The target is a fimbrillin family protein from Bacteroidales.

Target sequence: MAKNTIPLTLLMSAMAITAASCSESNEDPNPDRISGNEIRFAASTEYSRAGDITVNNLTSFNVYAYTGADDDSQPFMDNVIVTKTGTNVWTYTPLKYWPAKQTVDFYAFAPASWVGKSGPLMPVPYDASSGTEDIVYAVSPDMSGNTGQPNAQVVFNFRHALSKLTIKMSSSDTKLKVVVSNVAMSNILTKGNFTFPSSSTALAPTSETVGSWSDQNTPMAYVLHWSQAMSEMLTLTTTPTVLAASGLGRGGVMYVLPQELTWRSNGSGNDTYIAVMCTVYDAASGTKLWPNANTPEDNLINGSTNGDGLLKFPLSTSIYSEWQPGCHYIYNLVINSNEDMGAIEFGTPSVDTFISIETNYG

Starting binder: MVKLKIKFKGRTIYIQFPENQAEIFEYLADEISDDDDDDDDDKEEILERIKKNKDFYIFLRLAGFTNKDSVEIFLNAKEYVEFIES

In silico complex, binder last:
């Protein structure tokens, strides 16, 4: 007869349901199978905006686990699916039990499809070309049931493996009317290999607690805005317009492969940039101001001033020359005039970054 | 999702575009499947072809090809461009 009716009723209800489901197969004679010695999991994620993986919307994750004597050919847990089965309740089957005298290293990830059966101990290839998938990982090393605490659980602090982008556009000069037709981000590497860190339990990230990417390849151009008609063109205001092509991101964000950013050849070769097609008018008269007869050919779409011009904004800035895992980069592209009334030139765009590395524990 | 793979002068780049860009598919299908020997280098005719399919030309410019290189790729898409299904 259970002594702790309310808490044991919840545990016994879960245990009784499990035992009934398992046809009373209670039959591991291992003395480590005492009540409270089962390995249990909990999850938390970094603080993030809507569209990201959070503790509230994460429904499953996969686990690899290793004891101190094992290699990855015989893991202690081999790609085990851990599923959210209730509010703050994470379950898996069959149960694993804390080994005596050994610690266990745990690796977790979601979604299941990106790490797969290769496991976390070797670099994991990933294709980030969709721009729409958020992927998370966690590492809890040296865990033990020998802490003297019944009900001890492994709490995963999940971190985001990719970088997050938000791209905004505005015009700061109300004397101008800036009409944008097409926007792309180009020379972005989309494939790479992820290496898990040794731990992710520390709140503050370090080189030892954040995963890394290598062998980035497969350069691509992302279309961020595309106008097929005048009604789809963006007329810029002093209020920033957030870019997101339909189907490329959620809530105006993109998830991209962490990588070095280059601006060494003025927007050619392997330089990384945002390209903007636009036309600039005098707001009062409607007179077209740019492109014009002084516009260099490289800033003309087809060598003619009878259309949009082309601008390239570096992604590499004096503050940031790379995208790092788990960081949110916000690019505020501002188009304004200069004081030379003979031509309209664009200055270096403002780049804001928002780095979110903290986690929320439930 | 559909990608174009462009290989030109030792550079390879992929361009991902929305699936509703049927005009690009129509142009490239015509250029790749058409074995017309009517190679007229008339500047006016070239400009008319670009006007009819300017979305593809614009993609090339946004991807970082110069005007000259974009014209070469546009007029010879069979040699330089491959459809990649995802």
């Amino acid at each position: 007869m259970a002594k702790n009716t309310i808490p044991l009723t919840l545990l016994m209800s879960a245990m009784a349901i499990t035992a009934a489901s398992c046809s009373e197969s209670n039959e591991d004679p291992n003395p480590d199978r005492i009540s409270g010695n089962e390995i249990r999991f909990a999850a938390s994620t970094e603080y993030s905006r809507a569209g990201d993986i959070t503790v509230n919307n994460l429904t499953s994750f996969n686990v690899y686990a290793y004891t101190g004597a094992d290699d990855d050919s015989q893991p202690f847990m081999d790609n085990v699916i851990v599923t959210k089965t209730g509010t703050n309740v994470w379950t898996y089957t069959p149960l694993k039990y804390w080994p005596a005298k050994q610690t266990v290293d745990f690796y977790a990830f979601a979604p299941a499809s990106w790490v797969g059966k290769s496991g976390p101990l070797m670099p994991v290839p990933y294709d980030a070309s969709s721009g729409t998938e958020d992927i998370v990982y966690a590492v809890s090393p040296d865990m033990s049931g020998n802490t003297g605490q019944p009900n001890a659980q492994v709490v995963f602090n999940f971190r985001h493996a990719l970088s997050k982008l938000t791209i905004k556009m505005s015009s700061s000069d109300t004397k101008l009317k800036v009409v944008v037709s097409n926007v792309a981000m180009s020379n972005i590497l989309t494939k790479g290999n992820f290496t898990f860190p040794s731990s992710s339990t520390a709140l503050a990230p370090t080189s030892e607690t954040v995963g890394s990417w290598s062998d980035q390849n497969t350069p691509m151009a992302y279309v961020l805005h595309w106008s097929q008609a005048m009604s789809e063109m963006l007329t810029l205001t002093t209020t920033p317009t957030v870019l997101a092509a339909s189907g490329l991101g959620r809530g105006g964000v993109m998830y991209v492969l962490p990588q070095e950013l280059t601006w060494r050849s003025n927007g050619s070769g392997n330089d990384t940039y945002i390209a903007v097609m636009c036309t600039v008018y005098d707001a009062a008269s409607g007179t077209k101001l740019w492109p014009n007869a002084n516009t260099p050919e490289d800033n003309l779409i087809n060598g003619s001033t009878n259309g949009d011009g082309l601008l390239k904004f570096p992604l590499s800035t004096s503050i940031y020359s790379e995208w790092q895992p788990g960081c949110h980069y916000i690019y505020n592209l501002v188009i304004n005039s200069n004081e030379d009334m003979g031509a309209i030139e664009f200055g270096t765009p403002s780049v804001d970054t928002f780095i979110s590395i903290e986690t929320n524990y439930g | 999702m559909v990608k174009l793979k462009i290989k030109f002068k030792g550079r390879t780049i992929y361009i991902q575009f929305p699936e509703n860009q049927a005009e690009i598919f129509e142009y490239l299908a015509d250029e790749i499947s058409d074995d017309d020997d009517d190679d007229d280098d008339d500047k006016e005719e070239i400009l008319e072809r670009i006007k009819k399919n300017k979305d593809f030309y614009i993609f090339l410019r946004l991807a970082g090809f110069t005007n000259k290189d974009s014209v070469e790729i546009f007029l010879n898409a069979k040699e330089y461009v491959e459809f990649i299904e995802s």

All the structures and binding outcomes that follow are computed by a model, not measured.

## Trial 1: Strand, loop and helix

We begin with Gln16Met + Asn20Ile + Asn67Pro. On the binder's second strand, Gln16 rests against target Met220 and pairs its backbone with Ala221. Loop residue Asn20 has no regular partner, while Asn67, in the fourth helix, hydrogen-bonds to the target backbone at Glu297 and Leu300.

The variant scores level with the start, which remains the current lead. Met16 keeps only the Met220 contact, Ile20 finds no partner, and Pro67 leans on target Glu297. A new salt bridge from binder Lys3 to target Asp127 may help offset the lost hydrogen bonds.

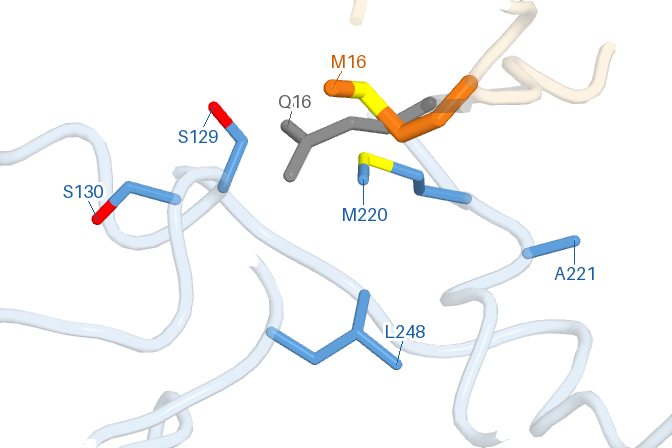
Gln16Met near target Met220 and Ala221, with the old side chain gray, the new one orange and target residues blue. These views use one predicted model apiece and draw its polar contacts as dashes; some don't hold up in repeat predictions, and the text doesn't count them.

## Trial 2: Position 59

Next comes Phe59Leu, in the binder's third helix, where the phenylalanine lies against target Val223 and Trp226.

This scores above the start and becomes the current lead. Leucine keeps Trp226 and lets go of Val223. The contacts alone don't explain the gain, though a smaller hydrophobic side chain may let the helix settle more comfortably.

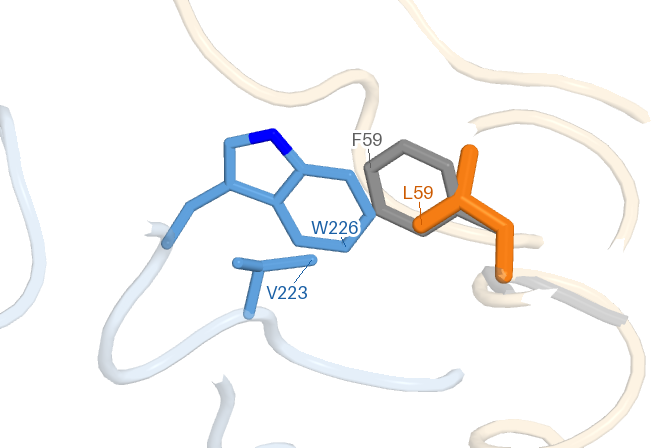
Phe59Leu beside target Val223 and Trp226.

## Trial 3: Position 20

Asn20Lys puts a positive charge in the binder loop, where asparagine only grazes target Gln228.

It scores about even with the current lead and is dropped. Lysine brushes target Glu232, probably too loosely for the opposite charges to matter.

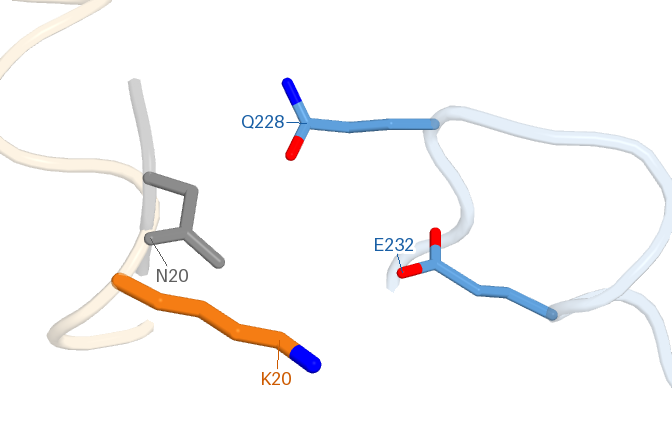
Asn20Lys with target Gln228 and Glu232.

## Trial 4: Position 14

Tyr14Ile alters the binder's second strand. Tyrosine lies against target Thr218 and Met220, and its backbone pairs with Pro219 and Ala221.

The design scores much the same, so tyrosine stays. Isoleucine loses Thr218 but retains Met220 and the backbone pairing. It suits a strand well, and the ring appears dispensable.

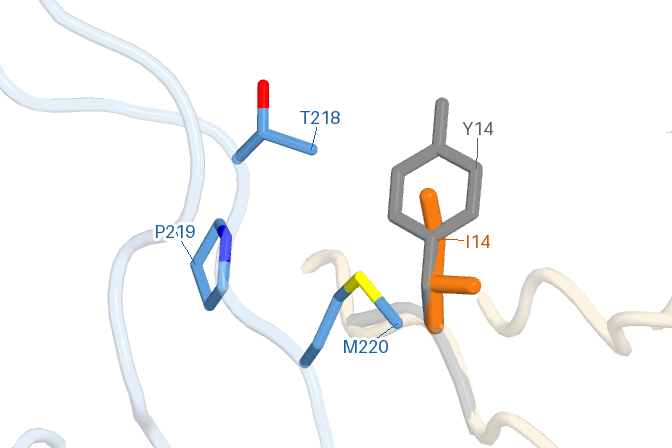
Tyr14Ile alongside target Thr218, Pro219 and Met220.

## Trial 5: Position 19

Glu19Asp shortens an acidic side chain in the binder loop that hydrogen-bonds to target Ser246.

Scoring on a par with the current lead, it is set aside. Aspartate loses the bond, while binder Phe17 and Ile24 pick up target Trp226 and Gln228, respectively. Either the bond is worth little or these contacts compensate.

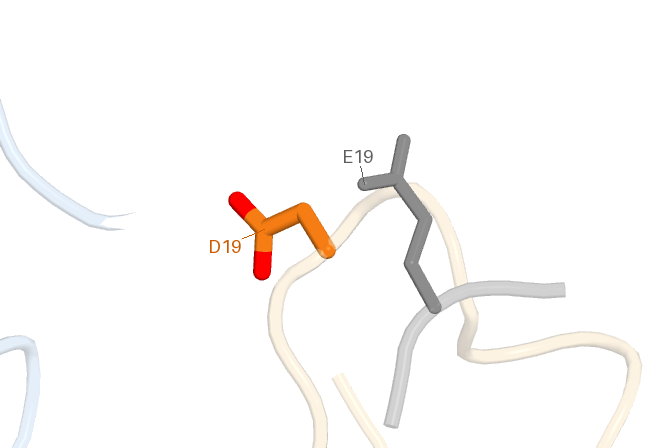
Glu19Asp, with the old binder laid onto the new pose and no target residue near enough to draw.

## Trial 6: The third helix

Now consider Tyr57Ser + Arg61Ala + Leu62Ala. Binder Tyr57 covers target Ile301 and Asn302, and Arg61 hydrogen-bonds to that loop's backbone at Asp298, Leu300 and Ile301. Leu62 nestles among target Ala184, Trp226, Ala275 and Met277.

The result scores below the current lead and is discarded. Ser57 hardly reaches the loop, Ala61 keeps only a nonpolar contact with Ile301, and Ala62 gives up the hydrophobic patch. Binder Ala63 also loses its backbone bonds to target Ser186 and Tyr273. Lost packing is a likely cause, though we cannot single out one change.

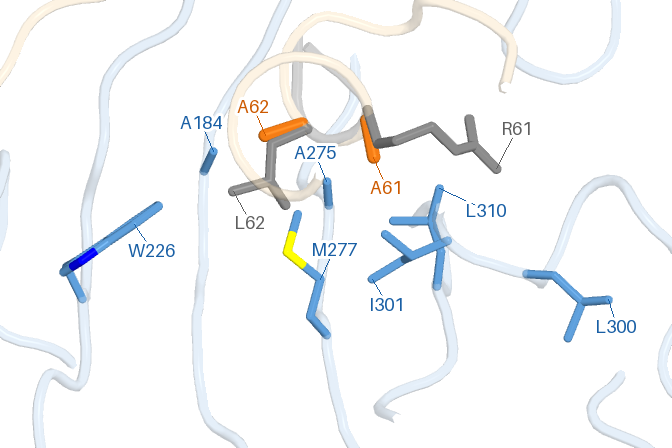
Leu62Ala and Arg61Ala among target Ala184, Trp226, Ala275, Met277 and Ile301.

## Trial 7: Positions 11, 13 and 57

Here we try Arg11Gln + Ile13Ser + Tyr57Asp. On the binder's second strand, Arg11 hydrogen-bonds to target Asn187, and Ile13 sits against Pro219 and Met220. Tyr57 covers target Ile301 and Asn302.

This combination scores far below the current lead, which stands. Gln11 has no lasting partner, Ser13 only skims Pro219, and Asp57 trades packing for a hydrogen bond to Asn302. Binder Arg61 ends up near the like-charged target Lys312, and Ala63 loses its bond to Ser186. Stripping nonpolar contact from strand and helix together may explain the drop.

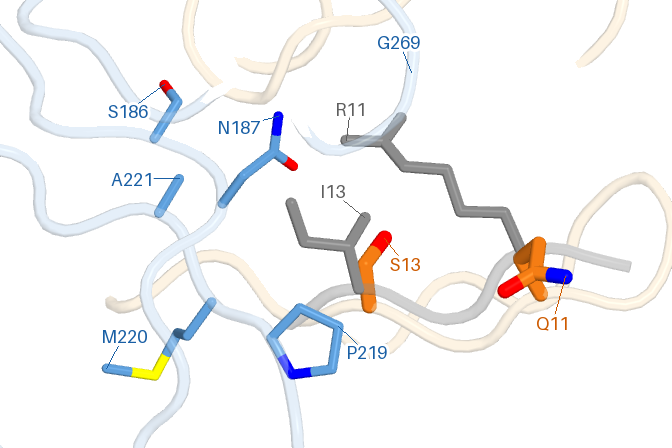
Ile13Ser and Arg11Gln near target Asn187, Pro219 and Met220.

## Trial 8: Position 61

Arg61Leu replaces the binder arginine that touches target Ile301 and hydrogen-bonds to the surrounding loop backbone.

It scores neither above nor below the current lead and is not kept. Leucine cannot make those bonds, but it contacts Ile301 and Met277. Nonpolar packing seems an adequate substitute.

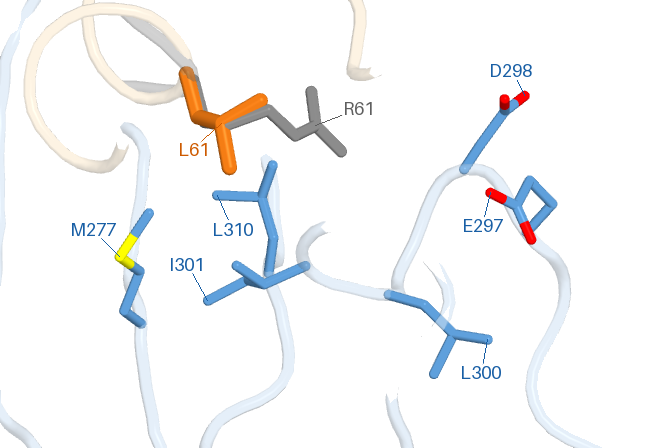
Arg61Leu with target Met277, Asp298, Leu300 and Ile301.

## Trial 9: Positions 15, 63 and 67

The changes are Ile15Tyr + Ala63His + Asn67Arg. Binder strand residue Ile15 touches target Ala221. Ala63, ending the third helix, bonds through its backbone to target Ser186 and Tyr273, and Asn67 bonds to the target backbone at Glu297 and Leu300.

Together they score below the current lead, and none is retained. Tyr15 adds target Val223, His63 contacts Ser186 and Ala221, and Arg67 forms a salt bridge with Glu297. Yet the backbone bonds at 63 and 67 are gone. Bulkier residues may disturb a close fit, though none is tested alone.

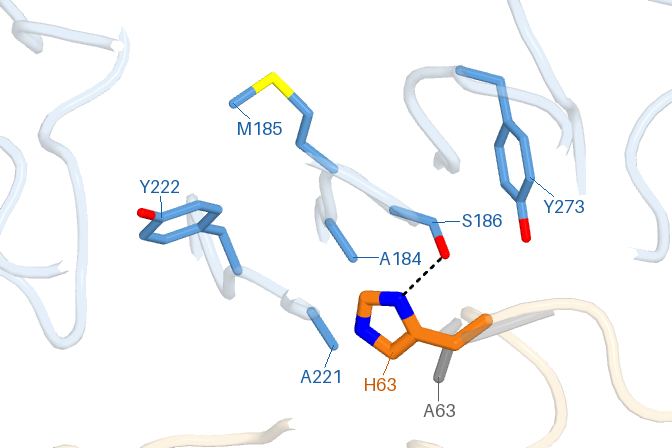
Ala63His near target Ser186, Ala221 and Tyr273.

## Trial 10: Position 61 again

Arg61Met revisits the binder arginine that bonds to the target backbone at Asp298, Leu300 and Ile301.

The variant scores roughly level, so arginine stays. Methionine keeps just the packing against Ile301. As with leucine, the charge and hydrogen bonds appear optional.

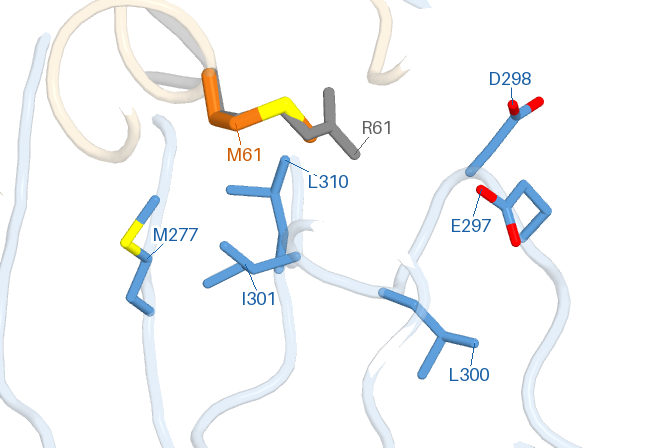
Arg61Met beside target Asp298, Leu300 and Ile301.

## Trial 11: Position 47

Leu47Ile falls in the binder's second helix, where leucine makes no consistent contact with the target.

It scores in line with the current lead and is left behind. Isoleucine makes no such contact either, and this conservative swap presumably leaves the fold intact.

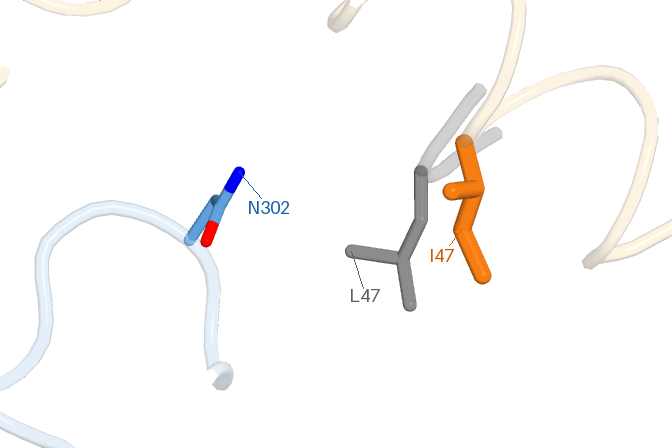
Leu47Ile with target Asn302.

## Trial 12: Positions 13, 20 and 62

Take Ile13Val + Asn20Lys + Leu62Arg. Binder Ile13 rests on target Pro219 and Met220, Asn20 grazes Gln228, and Leu62 fills the patch formed by Ala184, Trp226, Ala275 and Met277.

The design scores far below the current lead and is rejected. No reliable pose emerges, so we have no new contacts to read. Asn20Lys was neutral alone, which points toward the other changes. Forcing a charged arginine into a hydrophobic patch is the likelier problem, but the shorter Val13 could contribute.

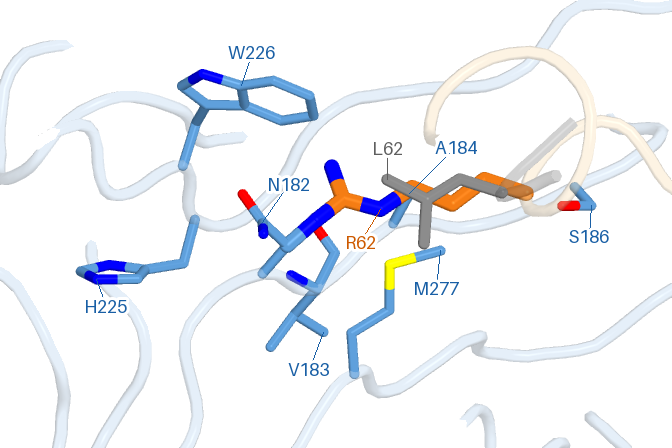
Leu62Arg near target Ala184, Trp226 and Met277.

## Trial 13: Position 67

Asn67Gln lengthens the binder amide that touches target Asn302 and bonds to the backbone of Glu297 and Leu300.

This scores about the same as the current lead, which is unchanged. Glutamine keeps those bonds and adds others to target Gly303 and the Glu297 side chain, while binder Arg61 loses its bond to Asp298. Extra bonds to this loop may simply replace bonds to water.

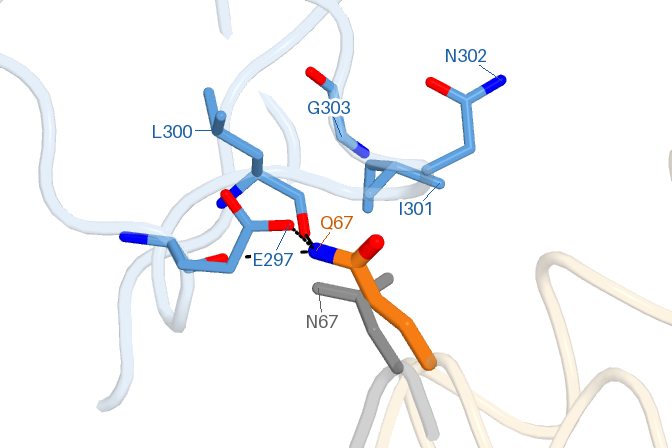
Asn67Gln along the target loop containing Glu297, Leu300, Asn302 and Gly303.

## Trial 14: Positions 19, 55 and 57

We turn to Glu19Pro + Asp55Glu + Tyr57Phe. Binder Glu19 bonds to target Ser246. In the third helix, Asp55 touches target Trp226, and Tyr57 covers Ile301 and Asn302.

The variant scores on a level with the current lead and is not adopted. Pro19 loses the Ser246 bond, while Glu55 and Phe57 preserve their predecessors' contacts. Position 57 seems to work through its ring, with no need for the hydroxyl.

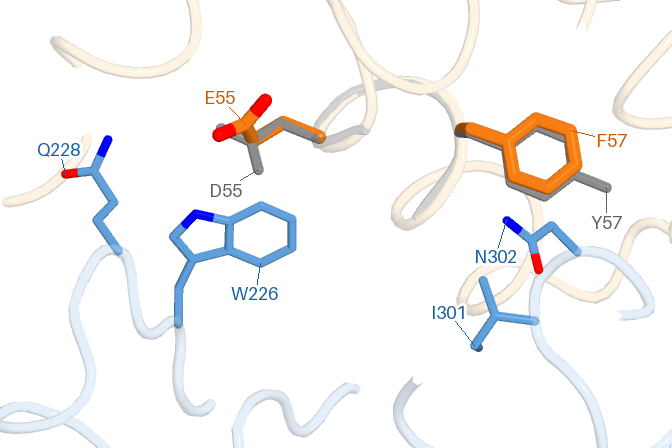
Tyr57Phe and Asp55Glu with target Trp226, Ile301 and Asn302.

## Trial 15: Positions 17, 21 and 58

Now comes Phe17Met + Gln21Asp + Ile58Lys. In the binder loop, Phe17 has no regular target partner and Gln21 lies against target Trp226. In the third helix, Ile58 touches target Trp226 and Met277.

This set scores above the current lead and takes its place. Met17 stays out of contact, while Asp21 hydrogen-bonds to Trp226 and rests against target Gln228. Lys58 keeps only Met277, plausibly through its long nonpolar stem. A carboxylate is a good partner for tryptophan's ring NH, which may explain the gain, but the credit belongs to the set.

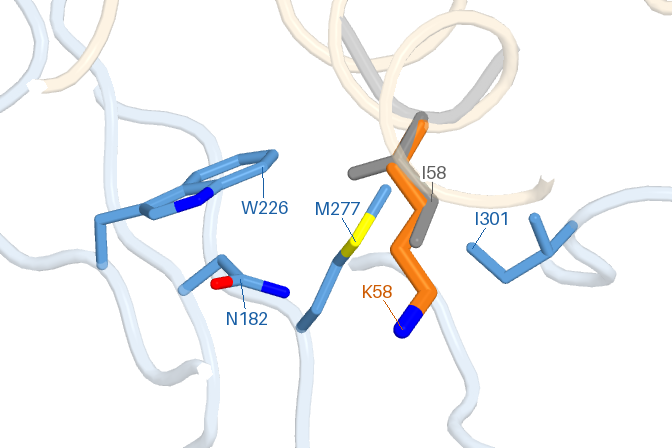
Ile58Lys near target Asn182, Trp226, Met277 and Ile301.

## The resulting design

The best design carries Phe59Leu + Phe17Met + Gln21Asp + Ile58Lys. It scores far above the start, with a confidently predicted interface.

Final binder: MVKLKIKFKGRTIYIQMPENDAEIFEYLADEISDDDDDDDDDKEEILERIKKNKDFYKLLRLAGFTNKDSVEIFLNAKEYVEFIES

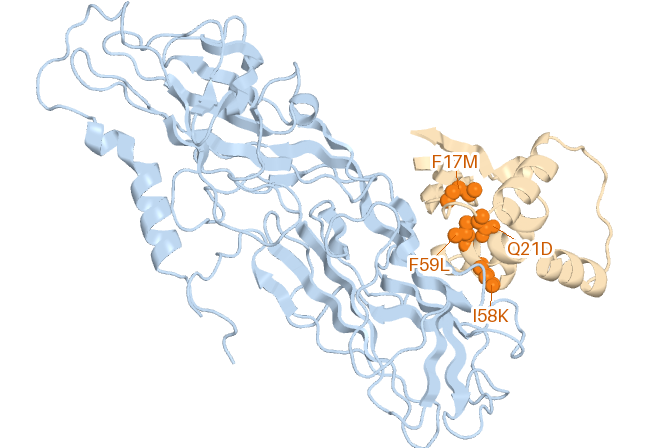
The whole final complex, with the target pale blue, the binder pale orange and side chains that differ from the start as orange spheres.

## What this target wants

The predictions favor a binder strand that pairs, through positions 14 and 16, with the target backbone at Pro219 and Ala221. Beside it, they favor keeping hydrophobic Ile13 against target Pro219 and Met220, and Arg11 within reach of Asn187.

On the binder's third helix, they favor leucine at 62 for the patch around target Trp226 and Met277, leucine over phenylalanine at 59, and an aromatic ring at 57 for target Ile301 and Asn302. Position 61 accepts arginine, leucine or methionine. Small Ala63 is worth keeping, since its backbone bonds to target Ser186 and Tyr273 are disrupted in every lower-scoring design with a readable pose. Asp21, bonded to target Trp226, is favored in the company of Met17 and Lys58.

The predictions argue against shrinking or charging binder position 62, putting small polar residues at 13 or 57, and adding bulk at 63, although each warning comes from combined changes. The substitutions tried at 19, 20 and 47, and extra hydrogen bonds from 67, bring no predicted gain in binding.